# A nanobody on the surface of RelE

The surface covered by this nanobody ran from the target's N-terminal tail, along a strand, and across a neighboring helical face. The target was the addiction module toxin RelE from Collinsella sp. AM13-34, possibly just one domain of it.

Target sequence: MSVARFKVEFYDKTAEKEYLSLDGSVRAMVDKGIARLALRADEIGKPLSGLLAGCRELKFRTDGIRVIYRIRDGYFTCWFVG

Starting nanobody: QVQLVESGGGLVQAGDSLRLSCAASGRGFIPSAMGWFRQALGKEREFVAVINYYDDSTYYTDSVKGRFTISRDNAKNTVYLQMNSLKPEDTAVYYCARLFLLDDDLNPGSIVVDYWGQGTQVTVSS

In silico complex, binder last:
Amino acid sequence: MSVARFKVEFYDKTAEKEYLSLDGSVRAMVDKGIARLALRADEIGKPLSGLLAGCRELKFRTDGIRVIYRIRDGYFTCWFVG
Amino acid sequence: QVQLVESGGGLVQAGDSLRLSCAASGRGFIPSAMGWFRQALGKEREFVAVINYYDDSTYYTDSVKGRFTISRDNAKNTVYLQMNSLKPEDTAVYYCARLFLLDDDLNPGSIVVDYWGQGTQVTVSS
């Protein structure tokens, strides 16, 4: 087993509601992405520019869902675009 | 943050049963999985059991298969470890853990530990 290097937080209540509203199979896929971020948030994900400079994006193969996140002090704060 | 509190440990005789409970509290992500680990004196913490919260599939370390059962109660945010036919070698501090999974195959290699509980002592005398 591995131990998380980064803790996950929701950006706001809207992000949390969107996550909780995901269909179960989609949420399970997102959770696998979150697991990878918990280990390697600073190594994976595409760095973004412009208005989202300082954020990173993790895309999921299906459904068009993306996790946008920013790393701070052993945490990553995330929200969903899809 | 999430807090995990184990209970149900104690001193028992070989052959006895115990049921451990782990109550989760606080706000955070819905768990993908929950697991039990144990640490015997002078040893590293080792995997015992895991339950996947999406399909209720389970996986156990070989030394406990057929004797231990992991289960959950979503209404109470609680995960259980039913331990039957206890042996002196089961003596350890038992830790509940909140987990993420890297893939659909349940095994120790797919587990990422997010939060640990404080632990509960189980002692099995001969």
């Amino acid at each position: 087993m591995s131990v998380a290097r980064f803790k996950v937080e929701f950006y706001d209540k809207t992000a949390e509601k969107e996550y909780l509203s995901l269909d179960g199979s989609v949420r399970a896929m997102v959770d696998k992405g979150i697991a990878r971020l918990a280990l390697r948030a600073d190594e994976i994900g595409k760095p973004l520019s412009g208005l989202l400079a300082g954020c990173r994006e993790l895309k999921f193969r299906t459904d068009g869902i993306r996790v946008i996140y920013r790393i701070r002090d052993g945490y990553f704060t995330c929200w969903f675009v899809g | 943050q999430v807090q995990l509190v184990e209970s149900g440990g104690g001193l028992v005789q070989a052959g006895d049963s115990l049921r451990l409970s782990c109550a989760a509290s606080g706000r955070g992500f819905i768990p993908s999985a929950m697991g039990w680990f144990r640490q015997a004196l002078g040893k590293e913490r080792e995997f015992v059991a895991v339950i996947n919260y999406y399909d209720d599939s389970t996986y156990y370390t070989d030394s406990v298969k057929g004797r231990f059962t992991i289960s959950r109660d979503n209404a109470k945010n609680t995960v259980y470890l039913q331990m039957n036919s206890l042996k002196p070698e089961d003596t350890a501090v038992y830790y509940c853990a909140r987990l993420f999974l890297l893939d659909d195959d349940l095994n120790p290699g797919s587990i990422v530990v997010d939060y640990w509980g404080q632990g509960t002592q189980v002692t099995v005398s001969s």

Every structure and every effect on binding here was a computer prediction, not a measurement. Residues were numbered sequentially along each chain, with no antibody numbering scheme. Each trial made mutations in the baseline, the best nanobody up to that point.

## The tail and the helical face

Trial 1 made I30V/V113A. In CDR1, I30 had rested on target L20 and R27; in CDR3, V113 had touched target V3 and formed backbone hydrogen bonds with S2 and A4. The modeled complex suggested looser binding than the baseline. The backbone bonds survived, but the shorter side chains lost target R27 and V3, which may have mattered in this setting.

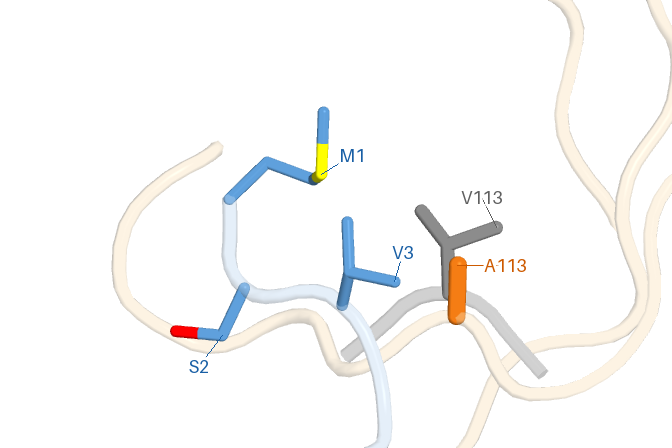
V113A beside target M1, S2 and V3, with the old side chain gray, the new one orange and target residues blue. Throughout, dashed lines are the polar contacts of just the one model drawn; the discussion ignores those that don't recur across predictions.

Trial 2 combined L102E/P108Y/D114L. L102 had lain against target A35, R36 and L39, while P108 and D114 had hydrogen-bonded to target M1 and K7. The prediction was strongly unfavorable. No reliable binding geometry emerged. A charge on a largely hydrophobic patch was a plausible cause, though any of the mutations could have contributed.

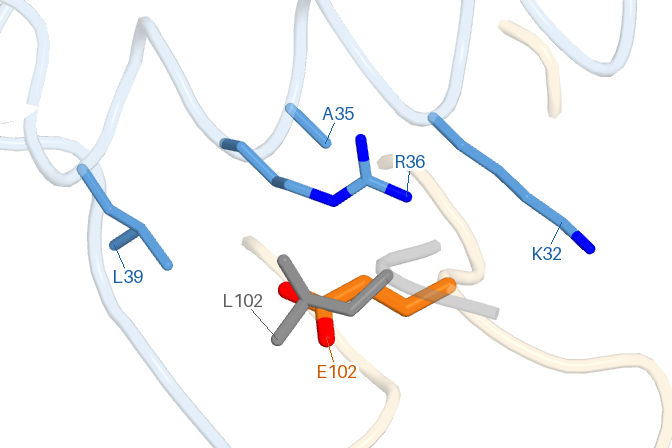
L102E with target K32, A35, R36 and L39.

Trial 3 paired F100L/V113A. F100 had contacted target I34 and A35, and V113 had lain along the tail. Predicted binding appeared about unchanged, so the baseline stayed. L100 kept target A35, while contacts with I34 and V3 disappeared, as did hydrogen bonds to target D31 and K7. The aromatic ring therefore seemed dispensable.

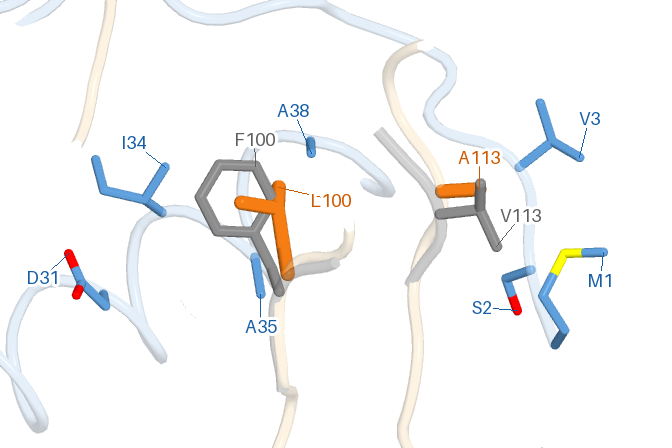
F100L/V113A with target residues including V3, I34 and A35.

Trial 4 introduced L101E/V112I. L101 had grazed target D31, K32 and A35, and V112 had sat against target A4 and L39. Modeling suggested much looser binding, and the nanobody could not be placed with confidence. Glutamate might have been repelled by target D31, or isoleucine might have crowded its site.

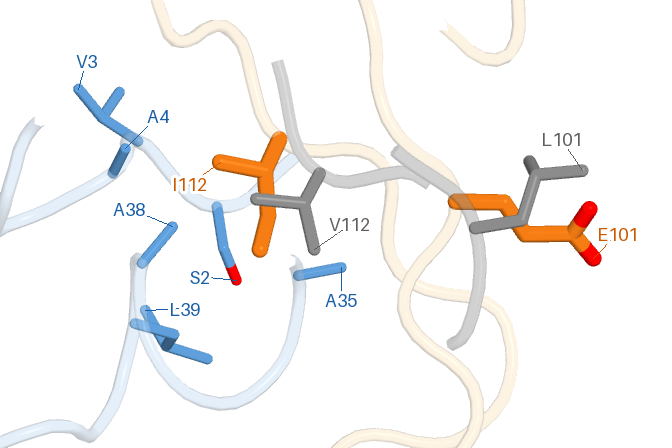
L101E/V112I with target residues including A4, A35 and L39.

Trial 5 tried L102F/P108L, changing the leucine on target A35, R36 and L39 and the proline bonded to target M1. The computed effect was very unfavorable. The complex was too uncertain to read, but the ring may have fitted poorly, or CDR3 may have needed proline's rigidity.

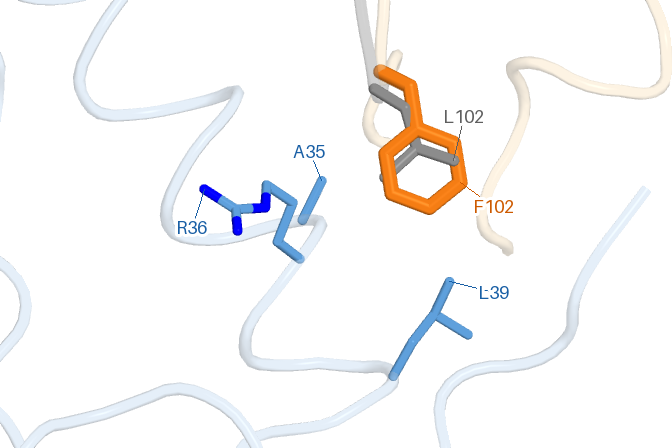
L102F with target A35, R36 and L39.

Trial 6 made V112L/Y115Q. V112 had bridged target A4 and L39, and Y115 had leaned on target K7. The pair appeared to compromise predicted binding. L112 reached more of the tail and helix, but binder L102 lost target R36 and L39, and Q115 scarcely met K7. The larger side chain may have gained its contacts at a neighbor's expense.

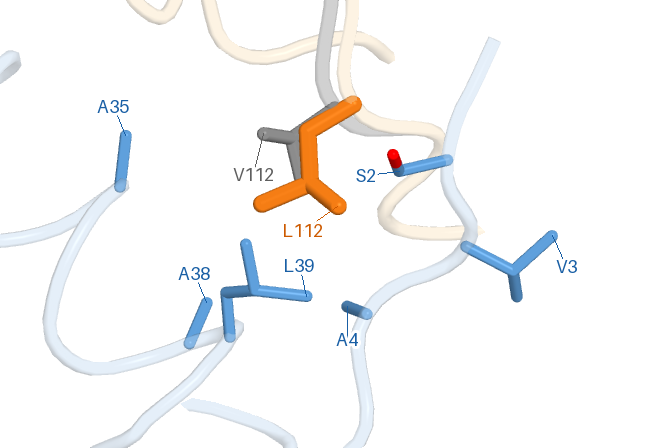
V112L with target S2, V3, A4, A35, A38 and L39.

Trial 7 combined I30V/F100L/I111L. I30 had touched target L20 and R27, F100 target I34 and A35, and I111 target M1, with a backbone bond to S2. The modeled complex suggested tighter binding, and this became the baseline. V30 now met target Y19, L100 kept target A35, and L111 kept the backbone bond. These contacts did not explain the gain. I111L was the newcomer, but the other mutations had only been tried alongside V113A, so none earned sole credit.

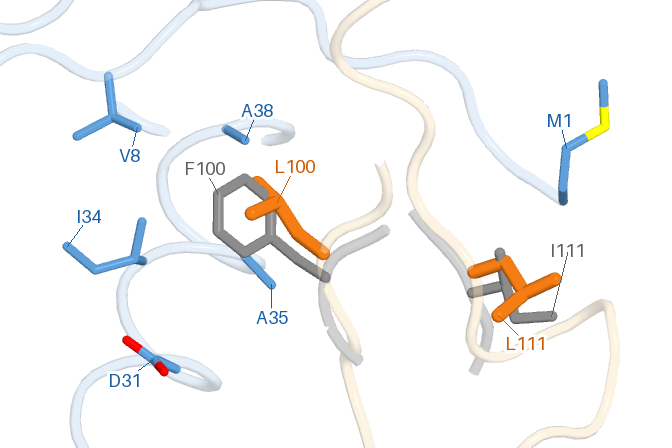
F100L/I111L with target residues including M1, I34 and A35.

## Around target D31 and the adjoining strand

Trial 8 introduced S32V/L102Y/Y115H. S32 had brushed target D31, L102 had covered target A35, R36 and L39, and Y115 had met target K7. The forecast was strongly unfavorable, with no dependable placement. As in trial 5, an aromatic ring at binder position 102 may have been too bulky, although it was again one change among others.

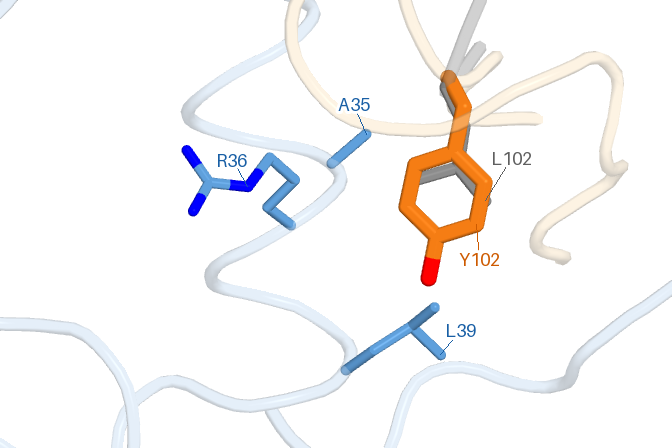
L102Y, laid onto the earlier design's pose, with target A35, R36 and L39.

Trial 9 paired Y54D/Y115H. In CDR2, Y54 had rested on target A28 and D31, hydrogen-bonding to the latter, while Y115 had contacted target K7. Binding appeared weaker in the prediction. D54 put a negative charge near target D31, and H115 hardly reached K7. Trading a hydrogen bond for repulsion probably hurt, as may the lost packing against lysine.

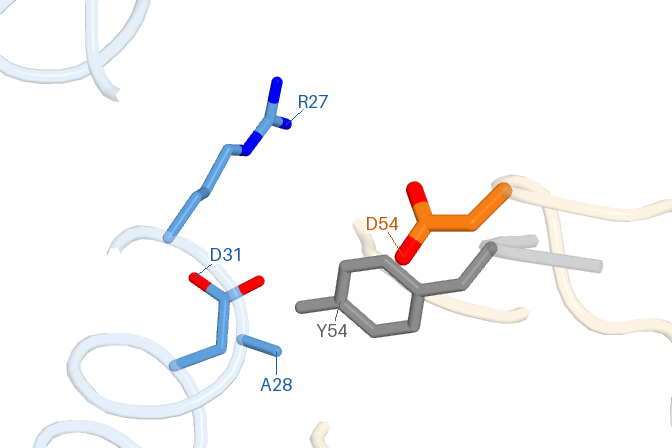
Y54D with target R27, A28 and D31.

Trial 10 made L102P/P108L, at the leucine spanning target A35, R36 and L39 and the proline bonded to target M1. The model suggested far looser binding. P102 kept target A35 and made a backbone hydrogen bond with R36, but lost L39; L108 preserved the bond to M1. Since proline restricts the backbone, moving it within CDR3 may have strained the loop.

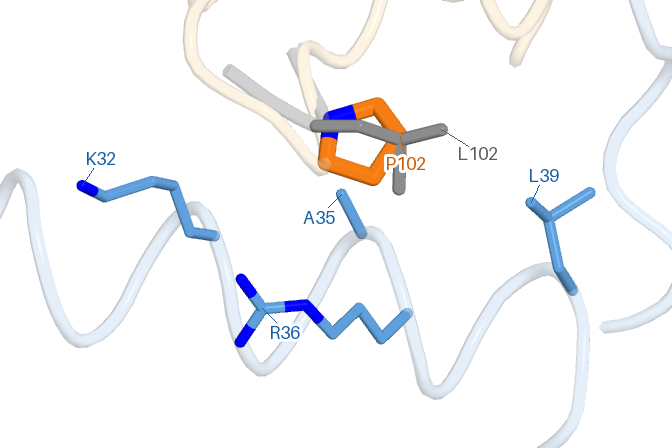
L102P with target K32, A35, R36 and L39.

Trial 11 tried F29I/A33S/V113A. F29 had nestled among target V8, F10, Y19 and I34, A33 had lacked a steady partner, and V113 had bonded to the tail's backbone. The computed result was unfavorable. A113 kept those bonds and S33 stayed out of contact, but I29 only skimmed target E16, which lost its salt bridge to the binder's R27. Vacating the hydrophobic patch was the likeliest cost.

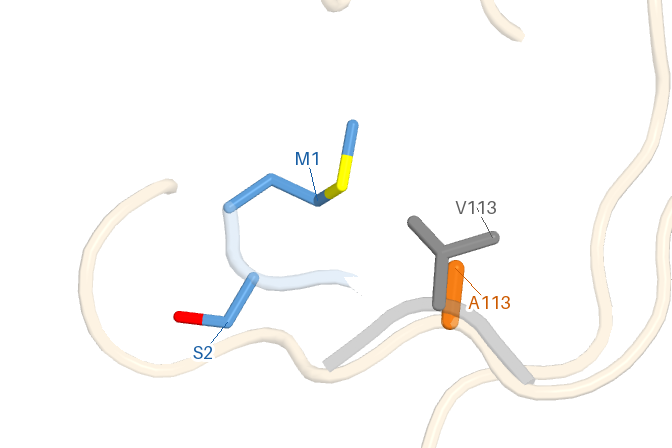
V113A with target M1 and S2.

Trial 12 combined S32N/V113F/D114P. S32 had lightly touched target D31, V113 had bonded to target S2 and A4, and D114 had grazed target A4 and K7. Predicted binding appeared severely compromised, and no trustworthy arrangement emerged. Proline, which lacks a backbone hydrogen-bond donor, or the bulky ring beside it might have disturbed pairing with the tail.

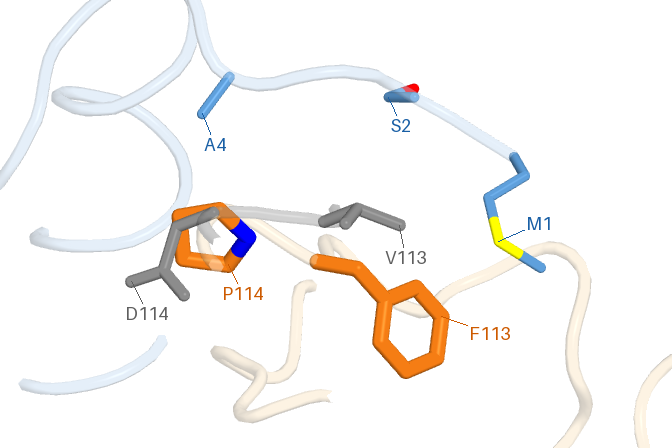
V113F/D114P with target M1, S2 and A4.

Trial 13 paired S32L/V113A, again changing the serine near target D31 and the valine bonded to target S2 and A4. The modeled complex suggested tighter binding, and both mutations joined the baseline. L32 settled on target Y19, and A113 kept its backbone bonds. Binder V30 gained target F10 and E16 as binder F29 left V8 and F10, and Y54 bonded to the backbone of target G24. V113A had not accompanied a gain before, so hydrophobic repacking around L32 seemed the likelier cause, though it was not isolated.

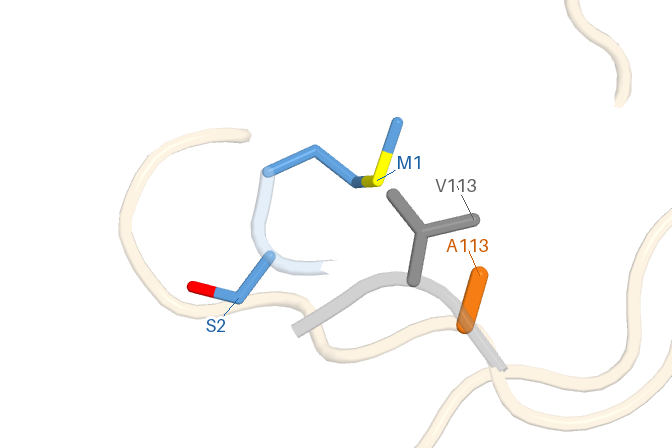
V113A beside target M1 and S2.

## The hydrophobic patches and their edges

Trial 14 introduced G28R/L32R/V112D. G28 had shared a backbone hydrogen bond with target F10, L32 had touched target Y19, and V112 had met target S2, A4 and L39. The prediction was heavily unfavorable, leaving the nanobody's position unresolved. Charged groups are costly to strip of water, which probably made them poor partners for these mostly nonpolar sites.

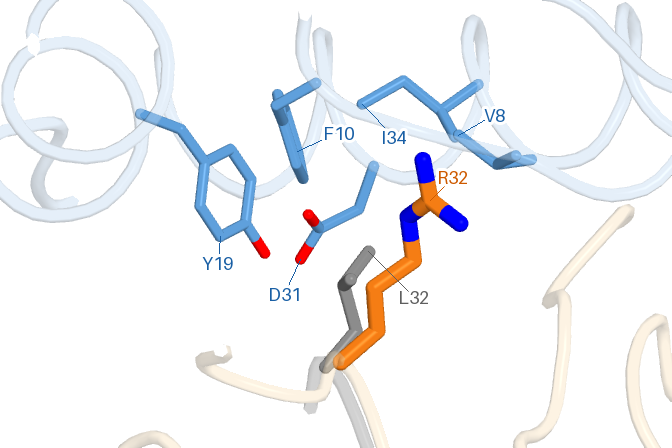
L32R, laid onto the earlier design's pose, with target V8, F10, Y19, D31 and I34.

Trial 15 made A33S/S110N, at two positions without stable target contact. The pair appeared to boost predicted binding and was carried forward. Neither new residue steadily touched RelE, but binder Y53 gained packing on target Y19 and hydrogen bonds to Y19 and D31. Meanwhile L102 lost target L39, and D104 lost its salt bridge to target K32. The benefit was presumably indirect, perhaps through a shift in the loops.

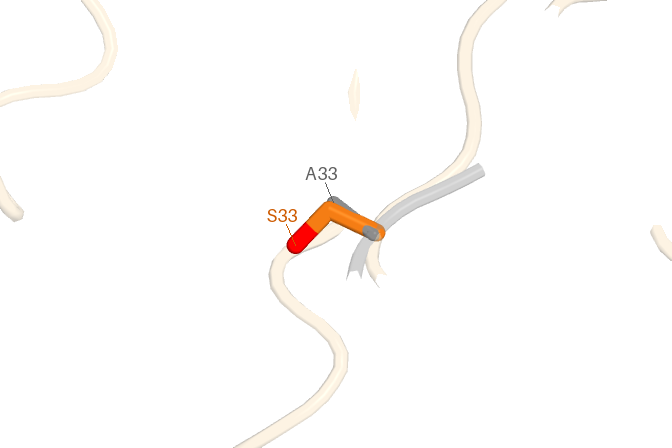
A33S, with no target residue close enough to be drawn.

Trial 16 tried L102P/D114L. L102 had rested on target A35, while D114 had lain against target K7 and hydrogen-bonded to the backbone of V8. Modeling suggested much looser binding, without a credible placement. Leucine's side chain could not accept a hydrogen bond as aspartate's could, and proline may again have distorted CDR3.

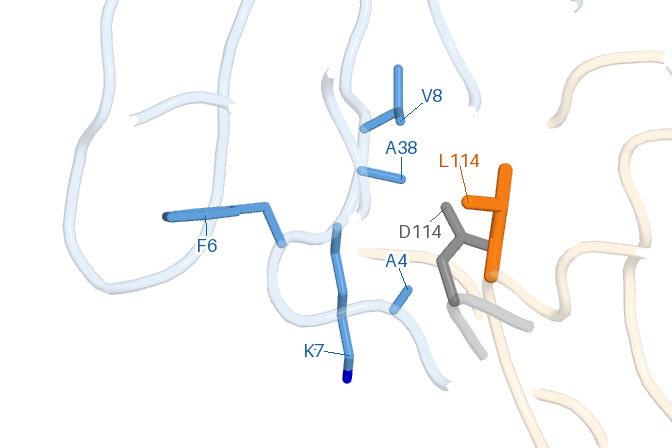
D114L with target A4, F6, K7, V8 and A38.

Trial 17 combined V30I/L101W/A113V. V30 had contacted target F10, E16 and L20, L101 had skirted target D31, K32 and A35, and A113 had bonded to the tail. The computed effect was strongly unfavorable. W101 remained peripheral and V113 kept the backbone bonds. I30 added target Y19, while binder Y53 lost its packing there and its hydrogen bonds to Y19 and D31. Competition for that tyrosine was one possible explanation.

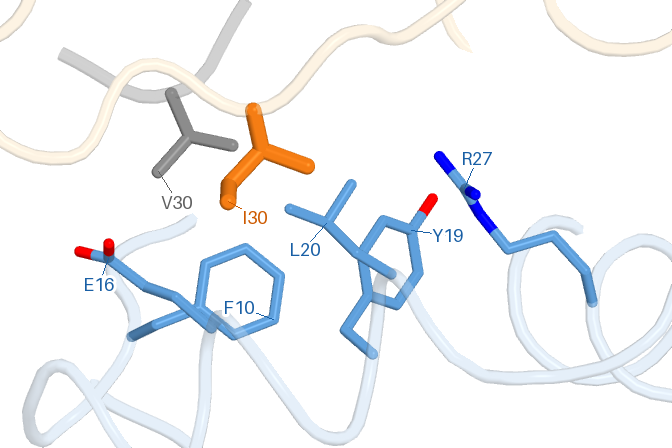
V30I with target F10, E16, Y19, L20 and R27.

Trial 18 paired G109V/A113F. G109 had just reached target M1, and A113 had bonded to target S2 and A4. Predicted binding appeared greatly weakened. F113 kept those bonds and spread over target M1, S2 and V3, while framework W116 shifted from M1 to V3. V109 still made little contact. The extra packing may not have repaid displacing W116 or losing glycine's flexibility.

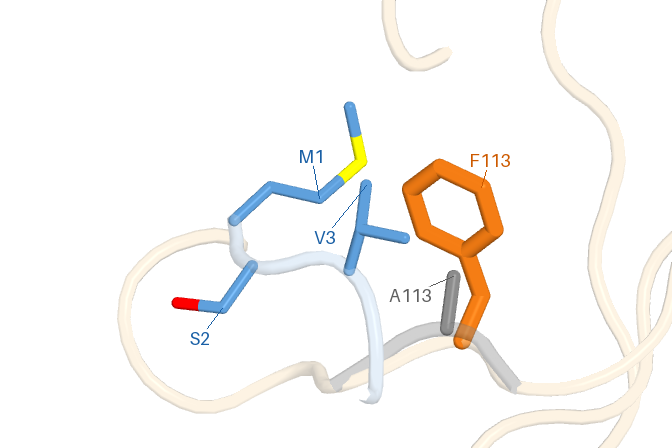
A113F with target M1, S2 and V3.

## The whole interface

The best design came from trial 15. It carried I30V/S32L/A33S/F100L/S110N/I111L/V113A, had a confidently modeled interface, and was predicted to bind far better than the starting nanobody.

Final nanobody: QVQLVESGGGLVQAGDSLRLSCAASGRGFVPLSMGWFRQALGKEREFVAVINYYDDSTYYTDSVKGRFTISRDNAKNTVYLQMNSLKPEDTAVYYCARLLLLDDDLNPGNLVADYWGQGTQVTVSS

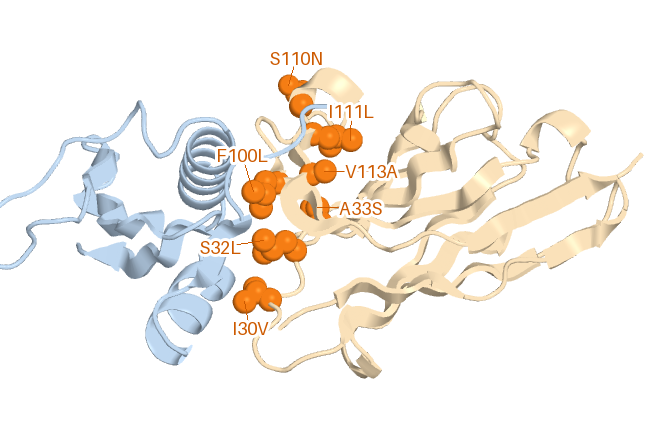
The final complex, with the target pale blue, the binder pale orange and side chains that differ from the start as orange spheres.

Along RelE's tail, the predictions favored backbone pairing, with binder P108, L111 and A113 bonded to target M1, S2 and A4. A small side chain sufficed at 113, and framework F37 and W116 covered target M1. On the strand, binder R98 and D114 hydrogen-bonded to the backbone of target V8, while Y115 lay on target K7.

On the helical face, they favored modest aliphatic side chains: valine at binder positions 30 and 112, and leucine at 32, 100 and 102. The binder's tyrosines supplied both packing and hydrogen bonds, Y53 at target Y19 and D31, and Y54 around target G24.

The warnings all came from combined mutations, so blame remained shared. The predictions disfavored charges on the hydrophobic patches, new acids near target D31, added bulk at binder positions 112 and 113, and adding or removing CDR3 prolines. Every trial replacing binder F29, L101, L102, D114 or Y115 also fared worse. Overall, they favored compact hydrophobic packing that left the tail's backbone pairing and the neighboring tyrosines' hydrogen bonds intact.